# A minibinder for an ascorbate-specific EIIA protein, mutant by mutant

We start with a 74-residue, three-helix minibinder lying against its target, the ascorbate-specific PTS system EIIA component from Eubacteriales.

Target sequence: MITDFLNEKTIQLKVKAVDREDAIRKAAACLVEEKKIKQDYIEQMIEALHKFGPYIVVIPGIALAHAEAGSTVMEECMSMMTLKEPIAFGHESNDPVSVVIVIASNTKDKHLEVLMDMSKLLMKKEFIQLLNESEDVNEILNYFKIEEEKK

Starting binder: MSEEEKKRNLFLFILFAIVQDAVAENGDDLSEDELYEEVKKEFKKLYSAVSDDEELYEYVIKHIRRMIREVRSQ

Here is the predicted structure of the unmutated complex.
Amino acid sequence: MITDFLNEKTIQLKVKAVDREDAIRKAAACLVEEKKIKQDYIEQMIEALHKFGPYIVVIPGIALAHAEAGSTVMEECMSMMTLKEPIAFGHESNDPVSVVIVIASNTKDKHLEVLMDMSKLLMKKEFIQLLNESEDVNEILNYFKIEEEKK
Amino acid sequence: MSEEEKKRNLFLFILFAIVQDAVAENGDDLSEDELYEEVKKEFKKLYSAVSDDEELYEYVIKHIRRMIREVRSQ
Repeated sequence: MITDFLNEKTIQLKVKAVDREDAIRKAAACLVEEKKIKQDYIEQMIEALHKFGPYIVVIPGIALAHAEAGSTVMEECMSMMTLKEPIAFGHESNDPVSVVIVIASNTKDKHLEVLMDMSKLLMKKEFIQLLNESEDVNEILNYFKIEEEKK
Repeated sequence: MSEEEKKRNLFLFILFAIVQDAVAENGDDLSEDELYEEVKKEFKKLYSAVSDDEELYEYVIKHIRRMIREVRSQ
């Protein structure tokens, strides 16, 4: 469940970042503070971005930052950050990015499950609008709660 | 972006994640053909749980070998 991973400590709204690397570092910093990932995982995400380009910008405005499941992740976790000013990640058609979601898994099966769950939410226009407009973490948490009750 | 384009992008993103995990787990121990079969099996399992669109499935899996080569070449 996404609500198992996202809370007041892992959601940040309207954050200033200077570039795509800074955005990823800031989005993931709370997970390092909570000891859910090692700093190395952040470097792995940035390395993947440099190697493969901005493939993580999956739909207009939204990046799903992740790296391979593995030992740099201590437990399954997620963070979400919206940006005060949108940032170029270099994607030809989906830039600029205003939302960075970090997904971290220590097993392959759980990794794919979390990616699929988030992907399903990203298909919902009202969720995208909420992410772009909200300045209140509780609005986002309430949305997740309501979506879970439908299941 | 149309809903169809969004679905394609999201499944391609998921497929790429499967490829990254498969290459990281197996390193150089598996051939491209062996990796292809492993990735396709994993994607089919995930895809069949959420969709019955065969045209989209075939579109997405066409990218497996290219993605394997891209991930391994780095």

The binder's first helix makes most of the contacts. Its Leu10, Phe13 and Ile14 cover a largely hydrophobic target patch that includes Val58, Leu115, Met116 and Met123. Farther along, acidic binder residues approach the target's Lys108, while the third helix rests on the target's Phe52.

Every structure here is modeled, so take each effect on binding as a prediction. We compare each mutant with the reference, meaning the best design so far.

## 1. Position 21

We put glutamate in place of the binder's Asp21, which touches the target's Lys108 and hydrogen-bonds to its His111 and Ala69 backbone. The mutant's predicted grip is much tighter than before, and it becomes the reference.

Glu21 gives up the His111 bond, keeps Ala69 and Lys108, and adds Glu68. Elsewhere, the binder's Leu10 gains the target's Ile59. The longer side chain may reach the backbone more comfortably, letting the helix settle.

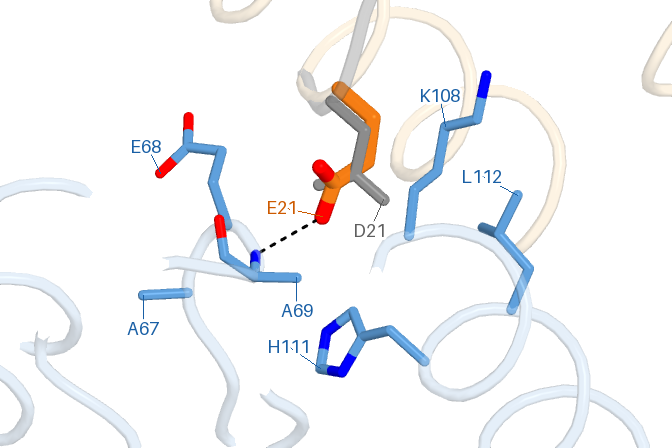
Glutamate in place of Asp21 near the target's Glu68, Ala69 and Lys108, with the old side chain gray, the new one orange and target residues blue. The close-ups each come from a single predicted structure, whose polar contacts are dashed; only those that persist from model to model count as bonds in the text.

## 2. Positions 10 and 21

Now try isoleucine in place of Leu10 and phenylalanine in place of Glu21. The leucine touches the target's Val58, Ile59, Ser119, Leu122 and Met123; the glutamate bonds to its Ala69 backbone. The modeled grip is greatly loosened, so the reference stays.

Ile10 retains only Ser119 and Met123. Phe21 lies against Lys108 and His111, but its ring cannot make the backbone bond. Either loss could be responsible.

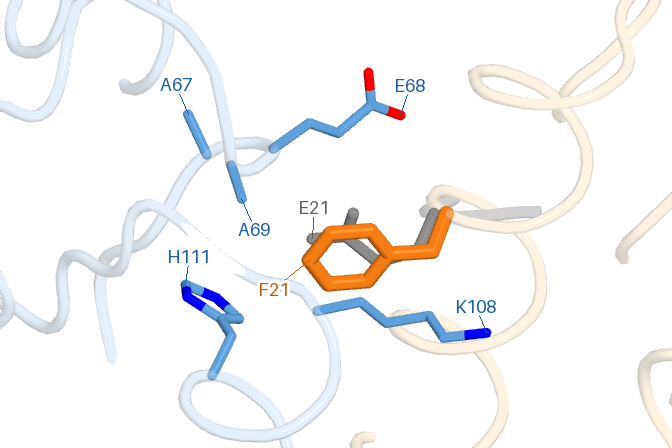
Phenylalanine in place of Glu21 near the target's Ala69, Lys108 and His111.

## 3. Position 64

Here leucine goes in place of the binder's Ile64, a third-helix residue with no lasting target contact. This has essentially no effect on predicted binding, and we keep the reference.

The leucine also stays clear of the target, which probably explains why the exchange matters so little.

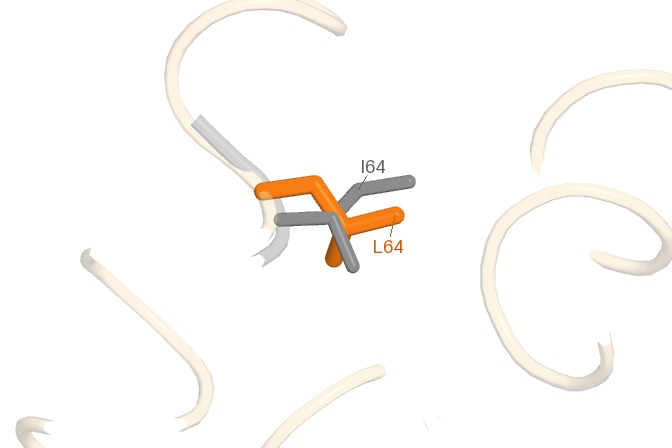
Leucine in place of the binder's Ile64, with no target residue close enough to draw.

## 4. Positions 10, 11 and 16

This mutant has isoleucine in place of Leu10, tryptophan in place of Phe11 and tyrosine in place of Phe16. Leu10 spans the target's hydrophobic patch, Phe11 meets its Met116, and Phe16 its Phe52 and Tyr55. The computed grip is far looser than before, and we discard the mutant.

Trp11 keeps Met116, but Tyr16 loses Tyr55, and Ile10 again loses Val58, Ile59 and Leu122. Isoleucine's branch near the backbone may suit this patch poorly, though we have not isolated its effect.

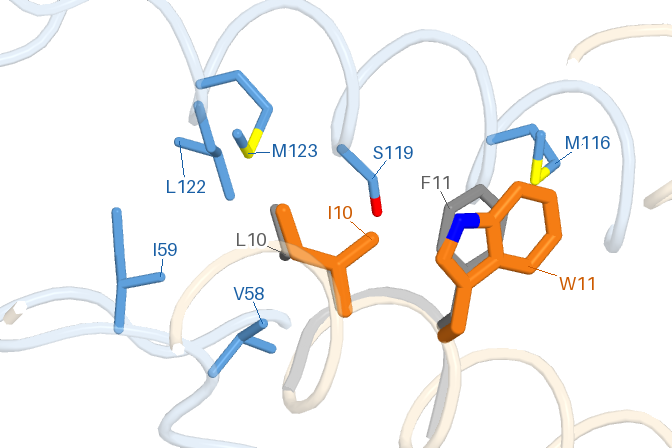
Isoleucine in place of Leu10 and tryptophan in place of Phe11 near the target's Val58, Met116 and Met123.

## 5. Positions 18, 24 and 70

We alter the binder with threonine in place of Ile18, lysine in place of Ala24 and threonine in place of Glu70. Ile18 contacts the target's Leu112, while Ala24 and Glu70 only graze its Glu68 and Phe52, respectively. The predicted grip is tightened, and all three substitutions enter the reference.

Thr18 keeps Leu112, and Thr70 settles against Phe52. Lys24 extends along Glu68 and hydrogen-bonds to the Ala69 backbone. A long, positive side chain plausibly suits that acidic loop, but the credit belongs to the group.

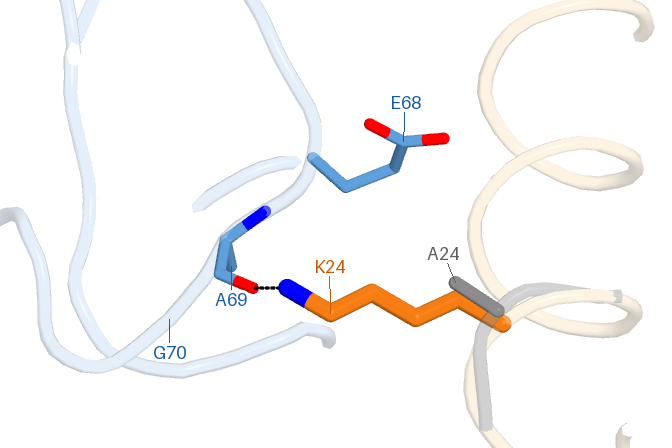
Lysine in place of Ala24 beside the target's Glu68, Ala69 and Gly70.

## 6. Positions 10, 14 and 24

Next come methionine in place of Leu10, methionine in place of Ile14 and arginine in place of Lys24. Leu10 reaches from the target's Val58 to Met123, Ile14 covers Leu115 and Met116, and Lys24 holds Glu68 and Ala69. The combination sharply weakens predicted binding and is dropped.

Met14 and Arg24 preserve their predecessors' contacts, but Met10 loses Val58, Ile59 and Leu122, just as isoleucine does. We can suspect that leucine's shape matters here as well as its hydrophobicity.

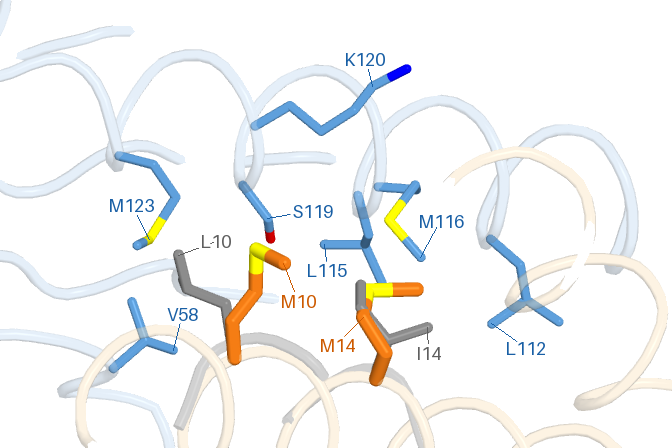
Methionine in place of both Leu10 and Ile14 near the target's Val58, Leu115, Met116 and Met123.

## 7. Positions 10, 17 and 42

Consider tyrosine in place of Leu10, arginine in place of Ala17 and lysine in place of Glu42. Leu10 sits on the hydrophobic patch, Ala17 brushes the target's His66, Leu112 and Leu115, and Glu42 is near the like charge of its Asp109. The expected grip is much looser than before, so the reference stands.

No reliable bound arrangement emerges, leaving no new contacts to inspect. Tyrosine and arginine may simply be too bulky for their sites.

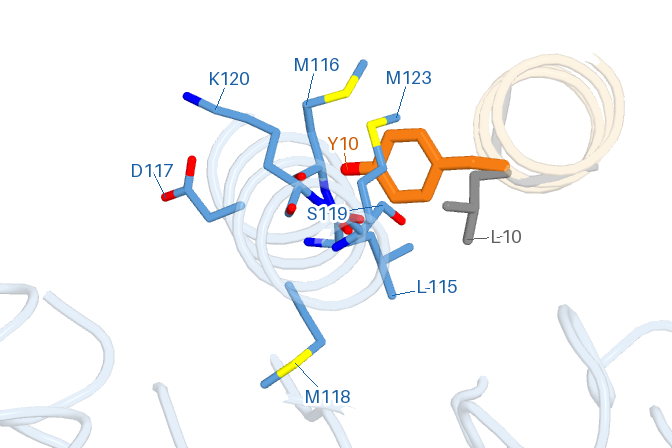
Tyrosine in place of Leu10, overlaid on the earlier design's pose near the target's Met116, Ser119 and Met123.

## 8. Positions 16 and 21

The binder receives leucine in place of Phe16, which contacts the target's Phe52 and Tyr55, and proline in place of Glu21, which holds its Glu68, Ala69, Lys108 and Leu112. The modeled grip is severely loosened, and neither substitution is kept.

The binder's placement is too uncertain to read. Proline cannot reproduce glutamate's hydrogen bond and tends to disrupt helices, while leucine removes an aromatic ring; both could contribute.

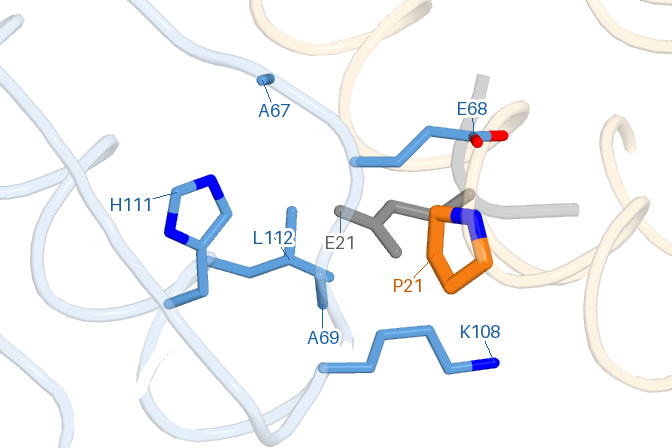
Proline in place of Glu21 near the target's Glu68, Ala69 and Lys108.

## 9. Position 9

Take glutamine in place of Asn9, which only skims the target's Val58 and Asn94. Predicted binding is about the same, and the reference is unchanged.

Gln9 still just brushes Val58, so a longer amide apparently finds little more to hold.

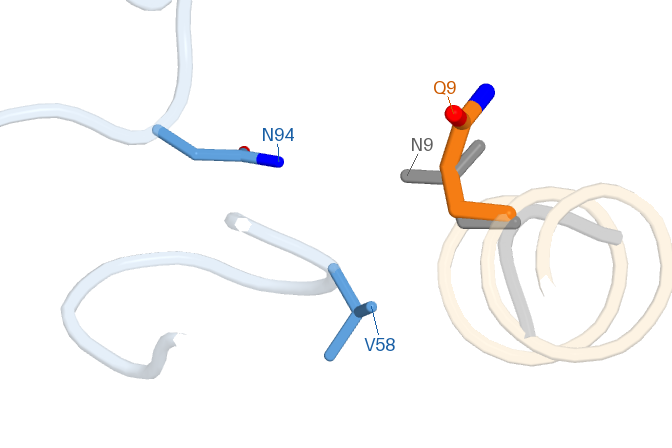
Glutamine in place of Asn9 near the target's Val58 and Asn94.

## 10. Positions 13 and 70

Now we have alanine in place of Phe13 and lysine in place of Thr70. Phe13 nests among the target's Tyr55, Ile56, Val58, Leu64, His66 and Leu115, and Thr70 touches its Phe52. The predicted grip is looser than before, and we keep the reference.

Ala13 reaches only Val58. Lys70 retains Phe52 and adds a hydrogen bond to its backbone, so the vacated pocket is the likelier cause.

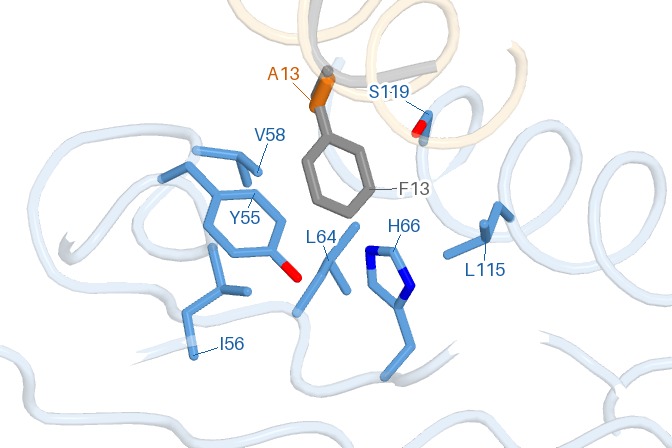
Alanine in place of Phe13 among the target's Tyr55, Val58, Leu64, His66 and Leu115.

## 11. Position 7

We put methionine in place of Lys7, which leans on the target's Met123. The computed grip stays much as it was, as does the reference.

Met7 makes the same contact, suggesting that either chain supplies enough hydrocarbon and the charge matters little.

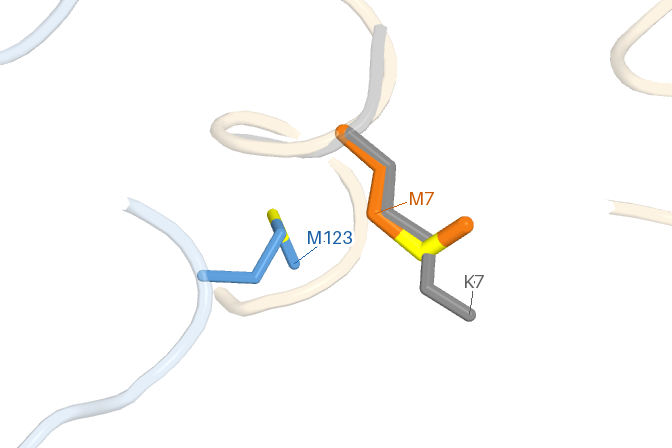
Methionine in place of Lys7 beside the target's Met123.

## 12. Positions 9 and 74

Glutamine in place of Asn9 returns, with histidine in place of Gln74. Asn9 grazes the target's Val58 and Asn94, and the terminal Gln74 rests on its Lys51 and Phe52. The pair has no appreciable effect on predicted binding and is not adopted.

His74 keeps the same partners, and Gln9 remains marginal. Both positions seem tolerant of these polar exchanges.

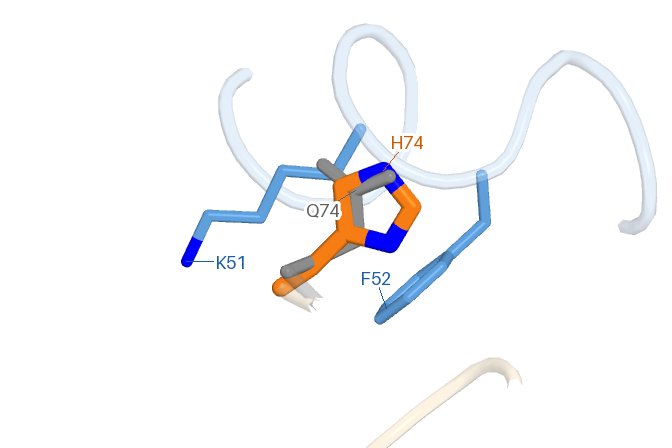
Histidine in place of Gln74 beside the target's Lys51 and Phe52.

## 13. Positions 17 and 38

Here are tyrosine in place of Ala17 and glutamine in place of Glu38. Ala17 lightly touches the target's His66, Leu112 and Leu115, and Glu38 just reaches its Lys108. The modeled grip is far looser than before, and we move on without them.

Tyr17 presses against its predecessor's neighbors plus His111, while Gln38 loses contact. Meanwhile, the binder's Phe13 loses Ile56, Thr18 loses Leu112, and Gln20 switches its hydrogen bond from Tyr55 to His66. The large ring may gain its contacts by displacing the helix.

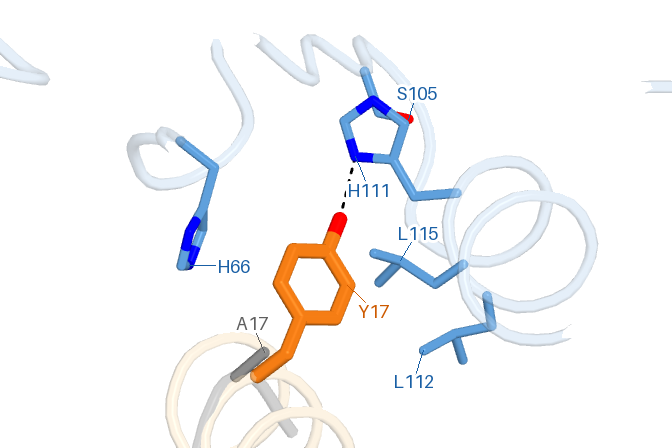
Tyrosine in place of Ala17 near the target's His66, His111, Leu112 and Leu115.

## 14. Positions 6 and 14

We alter the binder with arginine in place of Lys6, which touches the target's Ile59 and Met123, and valine in place of Ile14, which covers its Leu115 and Met116. The predicted grip is tightened, making this the reference.

Arg6 keeps both contacts, adds Ile128, and hydrogen-bonds to the backbone of Leu122 and Met123. Val14 keeps only Met116. Arginine's ability to donate several hydrogen bonds is an appealing explanation, though valine may contribute.

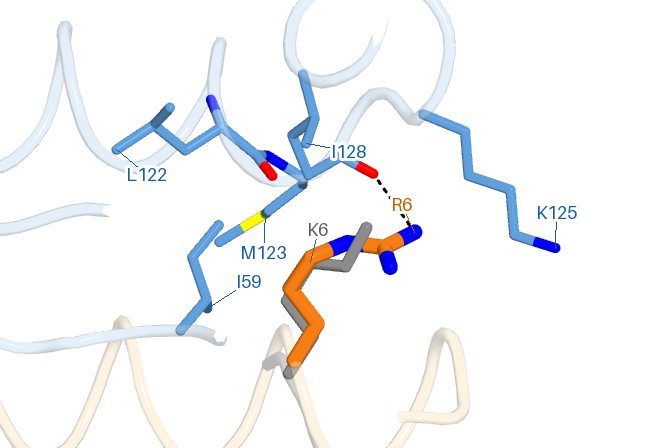
Arginine in place of Lys6 near the target's Ile59, Leu122, Met123 and Ile128.

## 15. Positions 6, 13 and 38

Try lysine in place of Arg6, methionine in place of Phe13 and aspartate in place of Glu38. Arg6 bonds to the target's Leu122 and Met123 backbone, Phe13 fills the pocket beside its Tyr55, and Glu38 grazes its Lys108. Together they weaken predicted binding, so the reference holds.

Lys6 retains only Ile59, Met13 loses Tyr55 and Ile56, and Asp38 falls out of contact. Lost backbone bonds and a less completely filled pocket could each explain the decline.

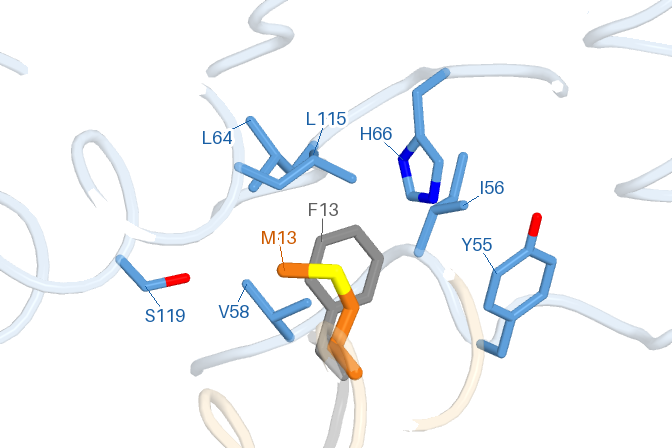
Methionine in place of Phe13 among the target's Tyr55, Ile56, Val58, Leu64 and Leu115.

## 16. Positions 48, 49 and 74

This mutant carries asparagine in place of Ser48, glycine in place of Ala49 and histidine in place of Gln74. Only Gln74 steadily touches the target, at Lys51 and Phe52. The expected grip is neither appreciably tighter nor looser, and we retain the reference.

Asn48 and Gly49 stay off the interface. His74 adds a hydrogen bond to the Lys51 backbone, which may be worth little at a flexible chain end.

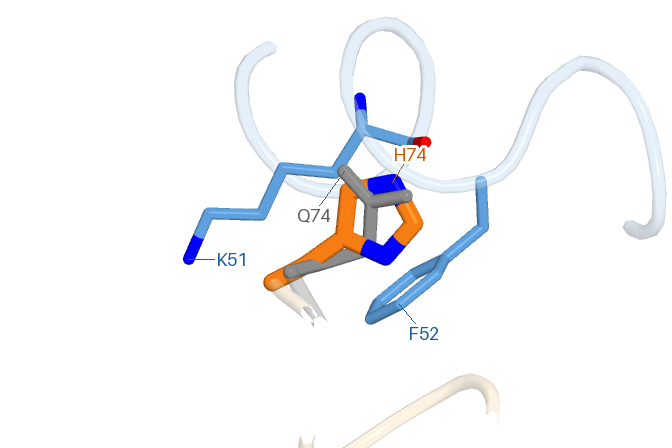
Histidine in place of Gln74 near the target's Lys51 and Phe52.

## What this target wants

The best design is mutant 14, predicted to bind far better than the start, with a confidently modeled interface. It carries forward Arg6, Val14, Thr18, Glu21, Lys24 and Thr70.

Its sequence: MSEEERKRNLFLFVLFATVQEAVKENGDDLSEDELYEEVKKEFKKLYSAVSDDEELYEYVIKHIRRMIRTVRSQ

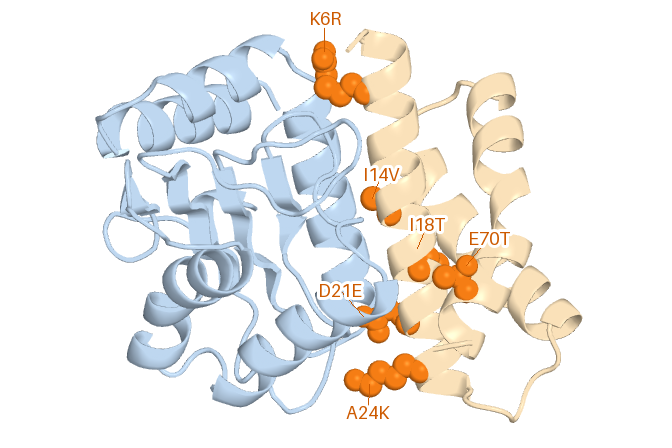
The final complex, with the target pale blue, the binder pale orange and side chains that differ from the start as orange spheres.

The predictions favor a first helix with a fitted hydrophobic center: leucine at binder position 10 across the target's Val58, Ile59, Leu122 and Met123, and phenylalanine at 13 in the pocket between Tyr55 and Leu115. Binder Phe16 rests on the target's Phe52 and Tyr55, while valine at 14 suffices against Met116.

On either side, they favor long polar side chains that reach the target's backbone: arginine at 6 for Leu122 and Met123, and glutamate at 21 and lysine at 24 for Ala69. Among these, only glutamate's benefit is isolated. Binder positions 7, 9, 48, 49, 64 and 74 tolerate the substitutions tried.

The predictions discourage replacing Leu10, shrinking Phe13, putting bulk at 17, or exchanging Glu21 for phenylalanine or proline, though each warning comes from combined substitutions.